Scientist: The target is an N-acetyltransferase domain-containing protein from unclassified Acidocella.

Target sequence: MTKPSPANIAIIECRADTPDFDECFAIRLEVFVQEQKVPLAEERDTLDGAARHFLARLDNQPVATARLLTLPDGYARIGRVAVLAAYRGSGIGAKLMRHIETITPAHTIILDAQLQAMKFYASLGYQEAGEIFLEAGIAHREMRKNRLFST

Starting minibinder sequence: MKRRESRSRRILRFAYKIALEMKQKGGGTAEEAIKEAKKYFSFLSSEFLKLLIKAIKEAYKKQ

Predicted starting complex, target first:
Amino acid sequence: MTKPSPANIAIIECRADTPDFDECFAIRLEVFVQEQKVPLAEERDTLDGAARHFLARLDNQPVATARLLTLPDGYARIGRVAVLAAYRGSGIGAKLMRHIETITPAHTIILDAQLQAMKFYASLGYQEAGEIFLEAGIAHREMRKNRLFST
Amino acid sequence: MKRRESRSRRILRFAYKIALEMKQKGGGTAEEAIKEAKKYFSFLSSEFLKLLIKAIKEAYKKQ
């Protein structure tokens, strides 16, 4: 089977404590815990209950997820962005990010990018902000997209 | 989600993987592991928790 195009991806929003969120969490565990070796205790946090979650399905199969947190003063944070390894490089991550950007009214979107993903976020208009830091033993850098002055 | 009655195979495999890791890492009894799992995964659906509890019981029966 050929790799599917991004146009064949369905994205839904869900909340914690639903079956669709179970699929989001399972993707996060496969990518972060199993593949990247993040300890399970560090992957879980208390923010999932308050967050808006997004699940991308390809041919009804869960393939990618992300979460959105609304912050004070017109900010939002996107985090826990994960695409199953077999589906990377096919535009699924970009479609998921653009979908969430359409949903949030925030003037500035913040994320913590793993260093190997910084080019991906840069291609979506995110710019480096701040210093490199370690989270779960993996190097990250904050990136931001200011939508009031995007050009 | 009415059109998705069955869980993905990934959810099933993940529940059993969690159960095995809890047995290997924690030792103790299945009852202790179930209490910890309910606390740790309280944000997941009741359907997933039932599956995880089943997987934990099965993992603790194996020597």
């Amino acid at each position: 089977m050929t790799k599917p195009s991004p146009a064949n991806i369905a994205i839904i929003e869900c909340r914690a404590d639903t079956p669709d969120f179970d699929e989001c969490f399972a993707i996060r565990l496969e990518v972060f815990v199993q593949e990247q070796k993040v300890p399970l205790a560090e992957e879980r946090d208390t923010l999932d209950g308050a967050a808006r979650h997004f699940l991308a399905r390809l041919d009804n199969q869960p393939v990618a997820t992300a979460r959105l947190l609304t912050l004070p003063d017109g900010y939002a944070r996107i985090g826990r962005v994960a695409v199953l390894a077999a589906y990377r490089g096919s535009g699924i991550g970009a479609k998921l990010m653009r979908h969430i950007e359409t949903i949030t009214p925030a003037h500035t979107i913040i994320l913590d990018a793993q260093l190997q993903a910084m080019k991906f976020y840069a291609s979506l208009g995110y710019q480096e902000a701040g210093e490199i830091f370690l989270e779960a033993g993996i190097a990250h850098r904050e990136m931001r997209k200011n939508r009031l002055f995007s050009t | 989600m009415k059109r998705r009655e069955s869980r993905s195979r990934r959810i099933l495999r993940f529940a059993y993987k969690i159960a095995l890791e809890m047995k290997q890492k924690g030792g103790g009894t299945a009852e202790e592991a179930i209490k910890e799992a309910k606390k740790y995964f309280s944000f997941l659906s009741s359907e997933f928790l039932k599956l995880l509890i089943k997987a934990i019981k099965e993992a603790y029966k194996k020597q």

Colleague: Every structure and change in binding described here is predicted, not measured.

Scientist: What does Lys39→Ile + Leu44→Ile do to the binder?

Colleague: It ranks lower than the starting design, which remains the parent, meaning the best design so far. Position 39 is in helix 2 and position 44 in a loop. Neither design is placed reliably on the target, so contacts cannot explain the drop.

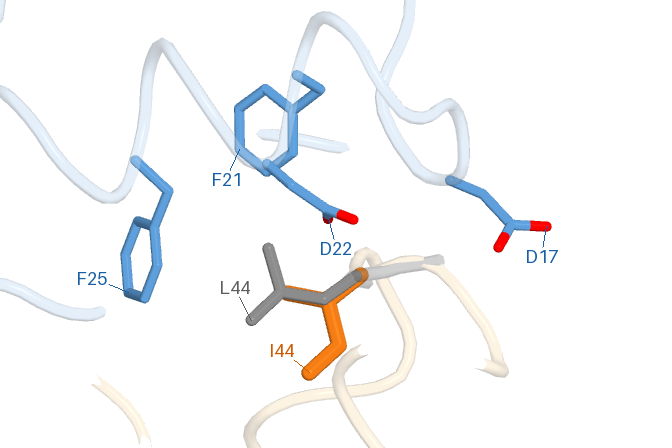
Leu44→Ile, with the old side chain gray, the new one orange, and target Asp17, Phe21, Asp22 and Phe25 blue. Each close-up shows one of several predicted models, with close polar atoms joined by dashes; some don't hold up in repeat predictions, and the text doesn't count them.

Scientist: How about Lys17→Gln + Glu47→Lys, in helices 1 and 3?

Colleague: That design scores below the parent. One charge is removed and another reversed, but how the binder docks remains uncertain, and neither mutation can be singled out.

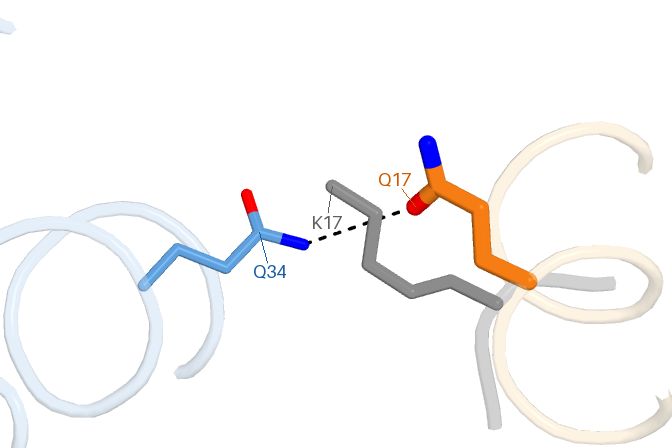
Lys17→Gln, shown with target Gln34.

Scientist: And Arg4→Thr, in the loop near the binder's N-terminus?

Colleague: The ranking is about level, so the parent stays. Arg4 has no dependable placement to compare against, and the threonine makes no consistent contact with the target.

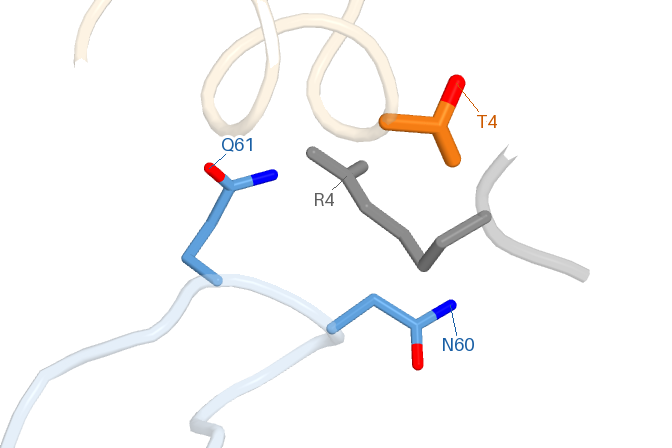
Arg4→Thr with target Asn60 and Gln61, the old binder overlaid on the new pose.

Scientist: What comes of Ser8→Ile, a little further along?

Colleague: It is predicted to bind more weakly. A small polar loop residue becomes bulkier and hydrophobic, but with both docking arrangements uncertain, the cause is unclear.

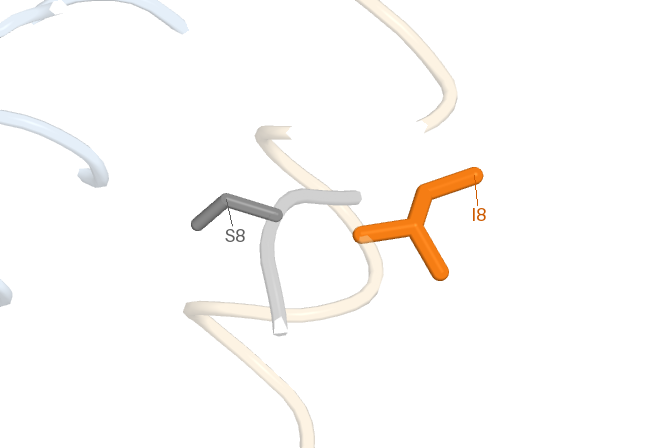
Ser8→Ile, the old binder overlaid on the new pose, with no target residue near enough to draw.

Scientist: What about Leu44→Asn, in the loop after helix 2?

Colleague: The modelled interface improves, and this design becomes the parent. The binder now has a well-defined placement, with Asn44 resting against target Phe21 and hydrogen bonding to target Asp22. An amide can donate a hydrogen bond to a carboxylate, which leucine and isoleucine side chains cannot, and that may anchor the loop.

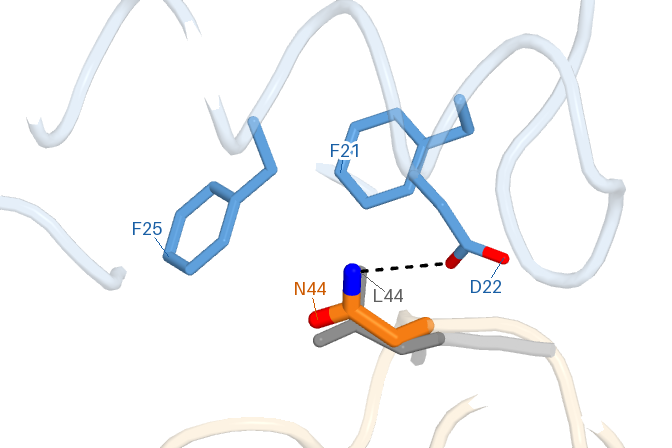
Leu44→Asn, shown with target Phe21, Asp22 and Phe25.

Scientist: Next door in that loop, how does Phe43→Leu fare?

Colleague: It ranks far lower. Phe43 nestles among target Ala16, Phe21, Thr46, Asp48 and Gly49, while its backbone hydrogen bonds to that of target Asp17. With leucine the docking becomes uncertain again, suggesting that hydrophobicity alone cannot replace a flat ring.

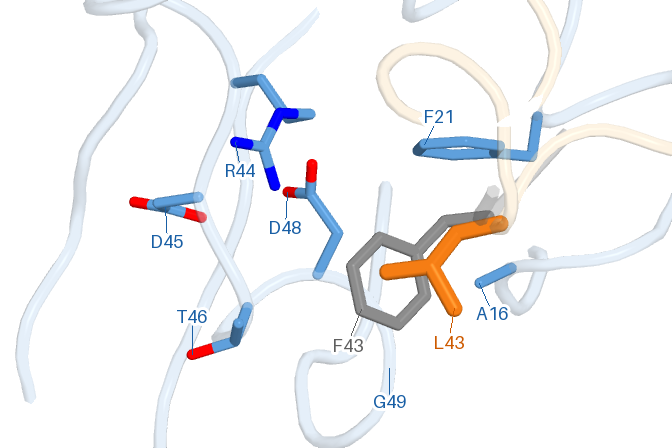
Phe43→Leu among target Ala16, Phe21, Arg44, Asp45, Thr46, Asp48 and Gly49.

Scientist: And Phe43→His?

Colleague: It scores about the same as the parent, which keeps Phe43. Histidine retains the same packing partners and backbone bond, although binder Lys17 loses its hydrogen bond to target Gln34. The flat imidazole seems an adequate stand-in for the phenyl ring.

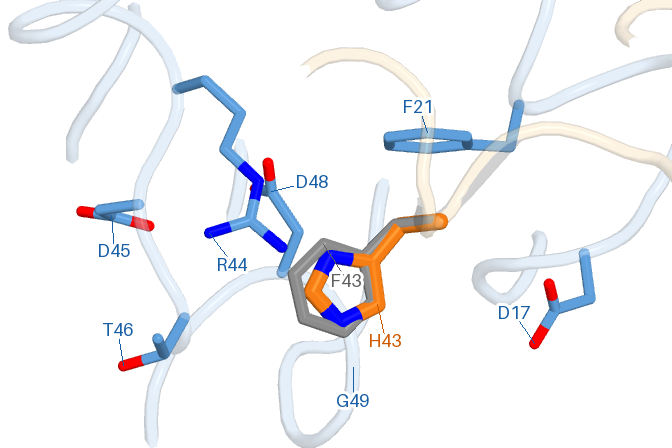
Phe43→His among target Asp17, Phe21, Arg44, Asp45, Thr46, Asp48 and Gly49.

Scientist: What happens with Arg7→Lys + Phe43→Lys?

Colleague: The modelled interaction gets much weaker, and the binder has no clear placement. In the parent, loop residue Arg7 lies against target Pro19 and Glu23 and forms salt bridges with Asp20 and Glu23, though it is near the target's positive Arg57. Lysine preserves the charge at 7 but removes the ring at 43. Losing the ring is a plausible cause, but the effects are not separated.

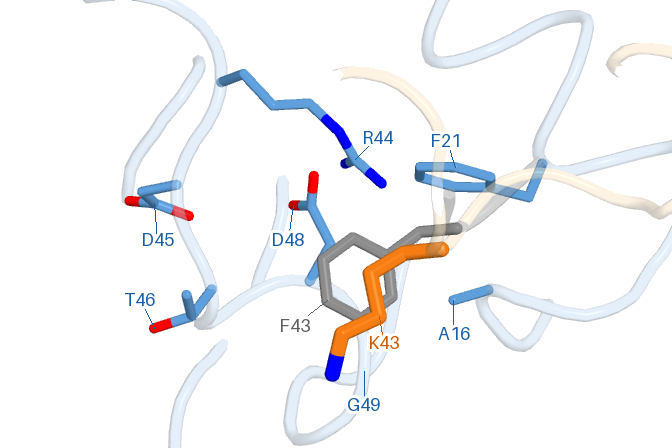
Phe43→Lys among target Ala16, Phe21, Arg44, Asp45, Thr46, Asp48 and Gly49.

Scientist: In helix 2, what does Phe41→Leu do?

Colleague: This design scores far below the parent. Phe41 meets a hydrophobic patch formed by target Phe25, Leu29 and Leu40, whereas the leucine version cannot be positioned reliably. The smaller side chain may cover that patch too poorly.

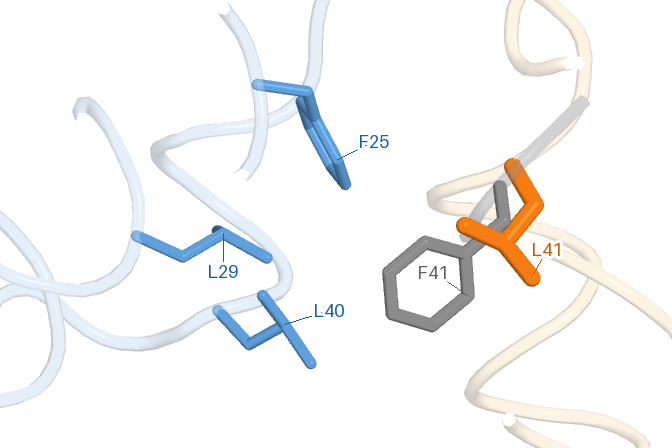
Phe41→Leu, shown with target Phe25, Leu29 and Leu40.

Scientist: Back in the loop, how about Phe43→Gln + Ser45→Glu?

Colleague: The modelled interface deteriorates sharply, leaving the docking unresolved. Ser45 in the parent touches target Thr18 and hydrogen bonds to target Asp22 through both backbone and side chain. Glutamate could repel that aspartate, but the ring at 43 goes too, so either mutation or both may be responsible.

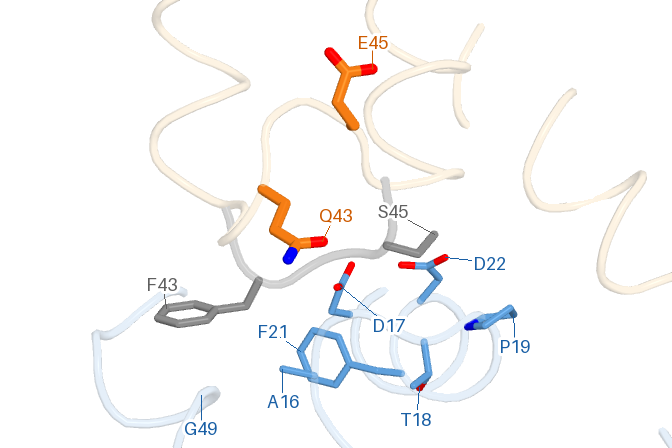
Phe43→Gln + Ser45→Glu overlaid on the earlier pose, with target Ala16, Asp17, Thr18, Pro19, Phe21, Asp22 and Gly49.

Scientist: What about Ile11→Val + Tyr40→Asn, in helices 1 and 2?

Colleague: The design is predicted to bind more tightly, and both mutations carry forward. Ile11 contacts target Asp22, while Val11 also reaches Glu23. Tyr40 lies against target Leu40, Ala41 and Arg44, while Asn40 concentrates on Arg44, adding backbone and side-chain hydrogen bonds that suit arginine's donor groups.

The binder also shifts. Its Ser8 gains hydrogen bonds to target Glu23, and its Arg10 meets target Ala26. Meanwhile its Arg4 and Glu5 lose hydrogen bonds to target Asp59 and Gln61, and its Arg7 leaves target Pro19. Neither mutation can be credited alone.

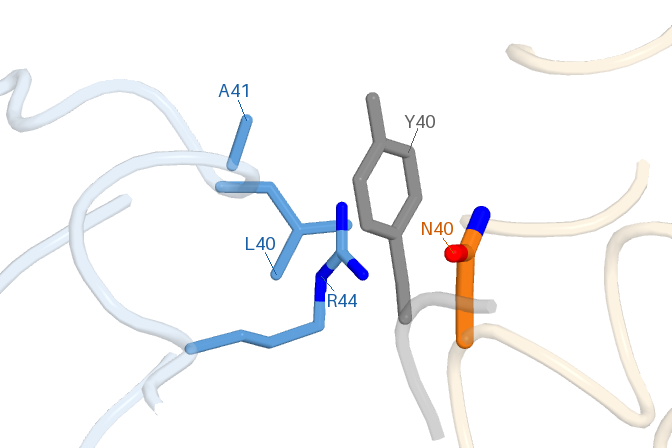
Tyr40→Asn, shown with target Leu40, Ala41 and Arg44.

Scientist: How does Phe41→Tyr compare with that parent?

Colleague: It ranks higher and takes over as parent. In the shifted arrangement, both rings sit against target Phe25 and Arg44. Tyrosine keeps the aromatic surface that leucine lacks, and its hydroxyl may suit the polar surroundings of arginine, but no new contact accounts for the gain.

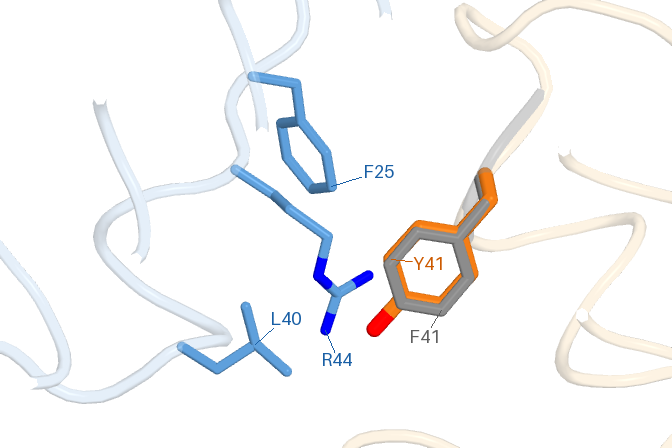
Phe41→Tyr, shown with target Phe25, Leu40 and Arg44.

Scientist: What does Phe43→His do in this background?

Colleague: Predicted binding is essentially unchanged, and Phe43 stays. Histidine holds the backbone bond to target Asp17 and the packing with Asp48 and Gly49, but not Thr46. Binder Glu5 also comes near the similarly charged target Asp20. Again, either ring appears acceptable.

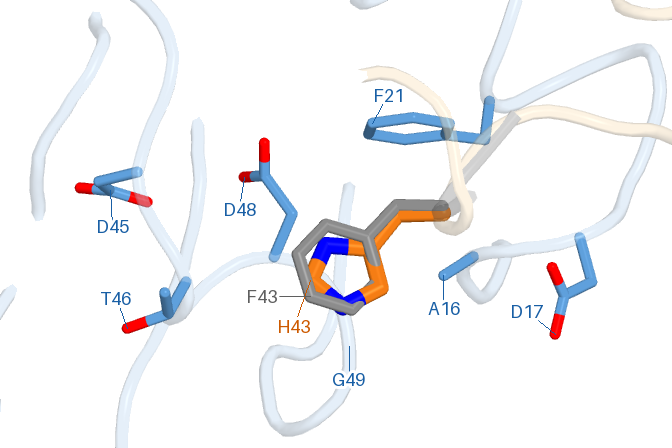
Phe43→His among target Ala16, Asp17, Phe21, Asp45, Thr46, Asp48 and Gly49.

Scientist: And Ile18→Met, in helix 1?

Colleague: It ranks far below the parent. Ile18 only grazes target Leu29 and Leu40, and methionine similarly brushes Phe25 and Leu29. Elsewhere, binder Lys17 loses its bond to target Gln34, and binder Asn44 loses contact with target Phe25. The branched isoleucine may help position the helices, though these contacts hardly explain so large a drop.

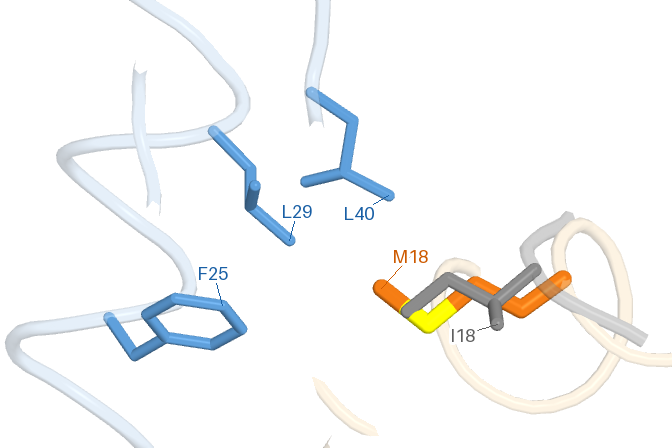
Ile18→Met, shown with target Phe25, Leu29 and Leu40.

Scientist: What about its neighbour, with Lys17→Leu?

Colleague: The design scores roughly level with the parent, so Lys17 is kept. The hydrogen bond to target Gln34 gives way to a glancing contact, which suggests that this bond contributes little.

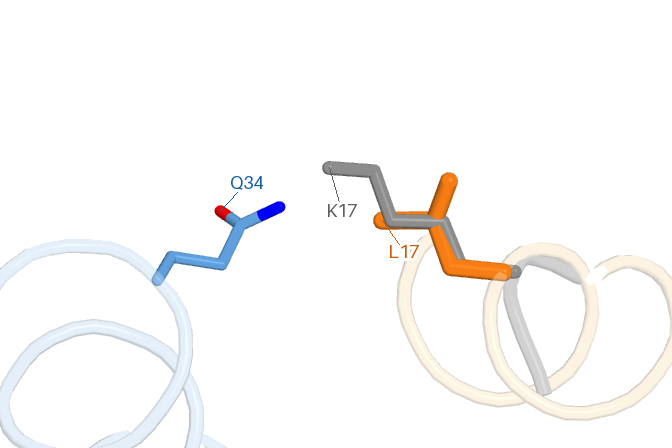
Lys17→Leu, shown with target Gln34.

Scientist: And Lys17→Leu + Asn44→Leu?

Colleague: The modelled interaction gets weaker, and the parent stands. Leu17 again just skims target Gln34. Leu44 keeps the packing with target Phe21 and Phe25 but loses the hydrogen bond to Asp22. Binder Phe43 moves from target Thr46, Asp48 and Gly49 onto Phe21 and Phe25, and binder Glu21 picks up target Leu40. Since Lys17→Leu alone is neutral, the loss probably comes from position 44, whose amide seems to hold the loop in place.

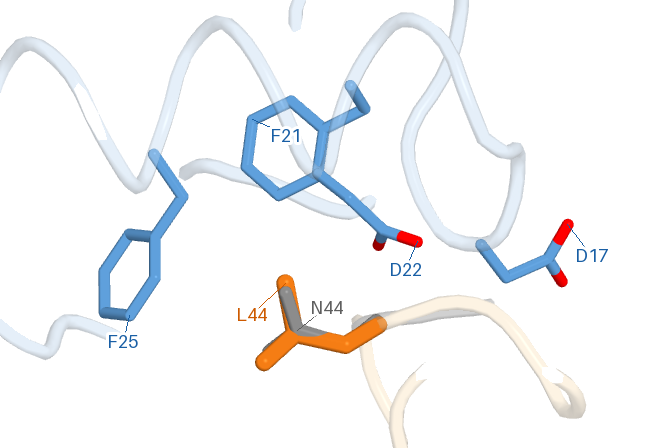
Asn44→Leu, shown with target Asp17, Phe21, Asp22 and Phe25.

Scientist: Which design is best overall?

Colleague: The one carrying Ile11→Val + Tyr40→Asn + Phe41→Tyr + Leu44→Asn. It ranks far higher than the start, and its interface is predicted with confidence.

Its sequence: MKRRESRSRRVLRFAYKIALEMKQKGGGTAEEAIKEAKKNYSFNSSEFLKLLIKAIKEAYKKQ

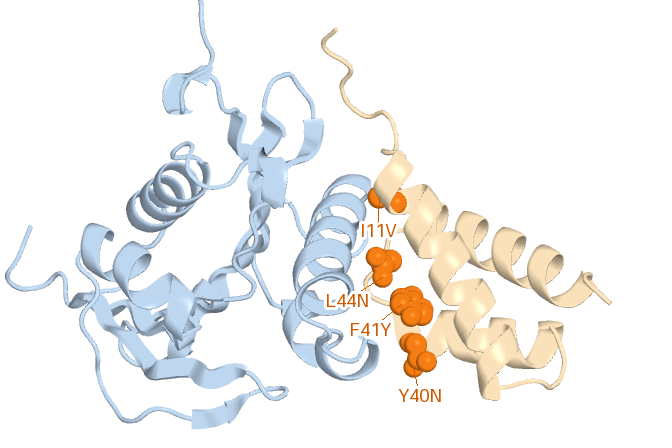
The whole final complex, with the target pale blue, the binder pale orange and side chains that differ from the start as orange spheres.

Scientist: So what does this target want from a binder?

Colleague: The predictions favor an interface built around the end of helix 2 and the following loop. Binder position 41 does best with an aromatic ring against target Phe25 and Arg44, tyrosine ahead of phenylalanine. Position 43 suits a flat ring, phenylalanine or histidine, with its backbone bonded to target Asp17. Small polar Asn44 and Ser45 hydrogen bond to target Asp22, which binder Phe48 also touches. Asn40 beside target Arg44 and Val11 beside target Asp22 and Glu23 are favored as a pair.

Binder Ser8 bonds to target Glu23, binder Arg10 and Arg13 form salt bridges with target Glu30, and binder Phe14 covers target Ala26, Leu29, Glu30 and Gln34, although the value of these contacts is not isolated.

The predictions argue against dropping the ring at 41 or 43, putting leucine at 44, or replacing Ile18 with methionine, even though it hardly reaches the target. An acidic residue at 45 is suspect too, but is seen only alongside another mutation.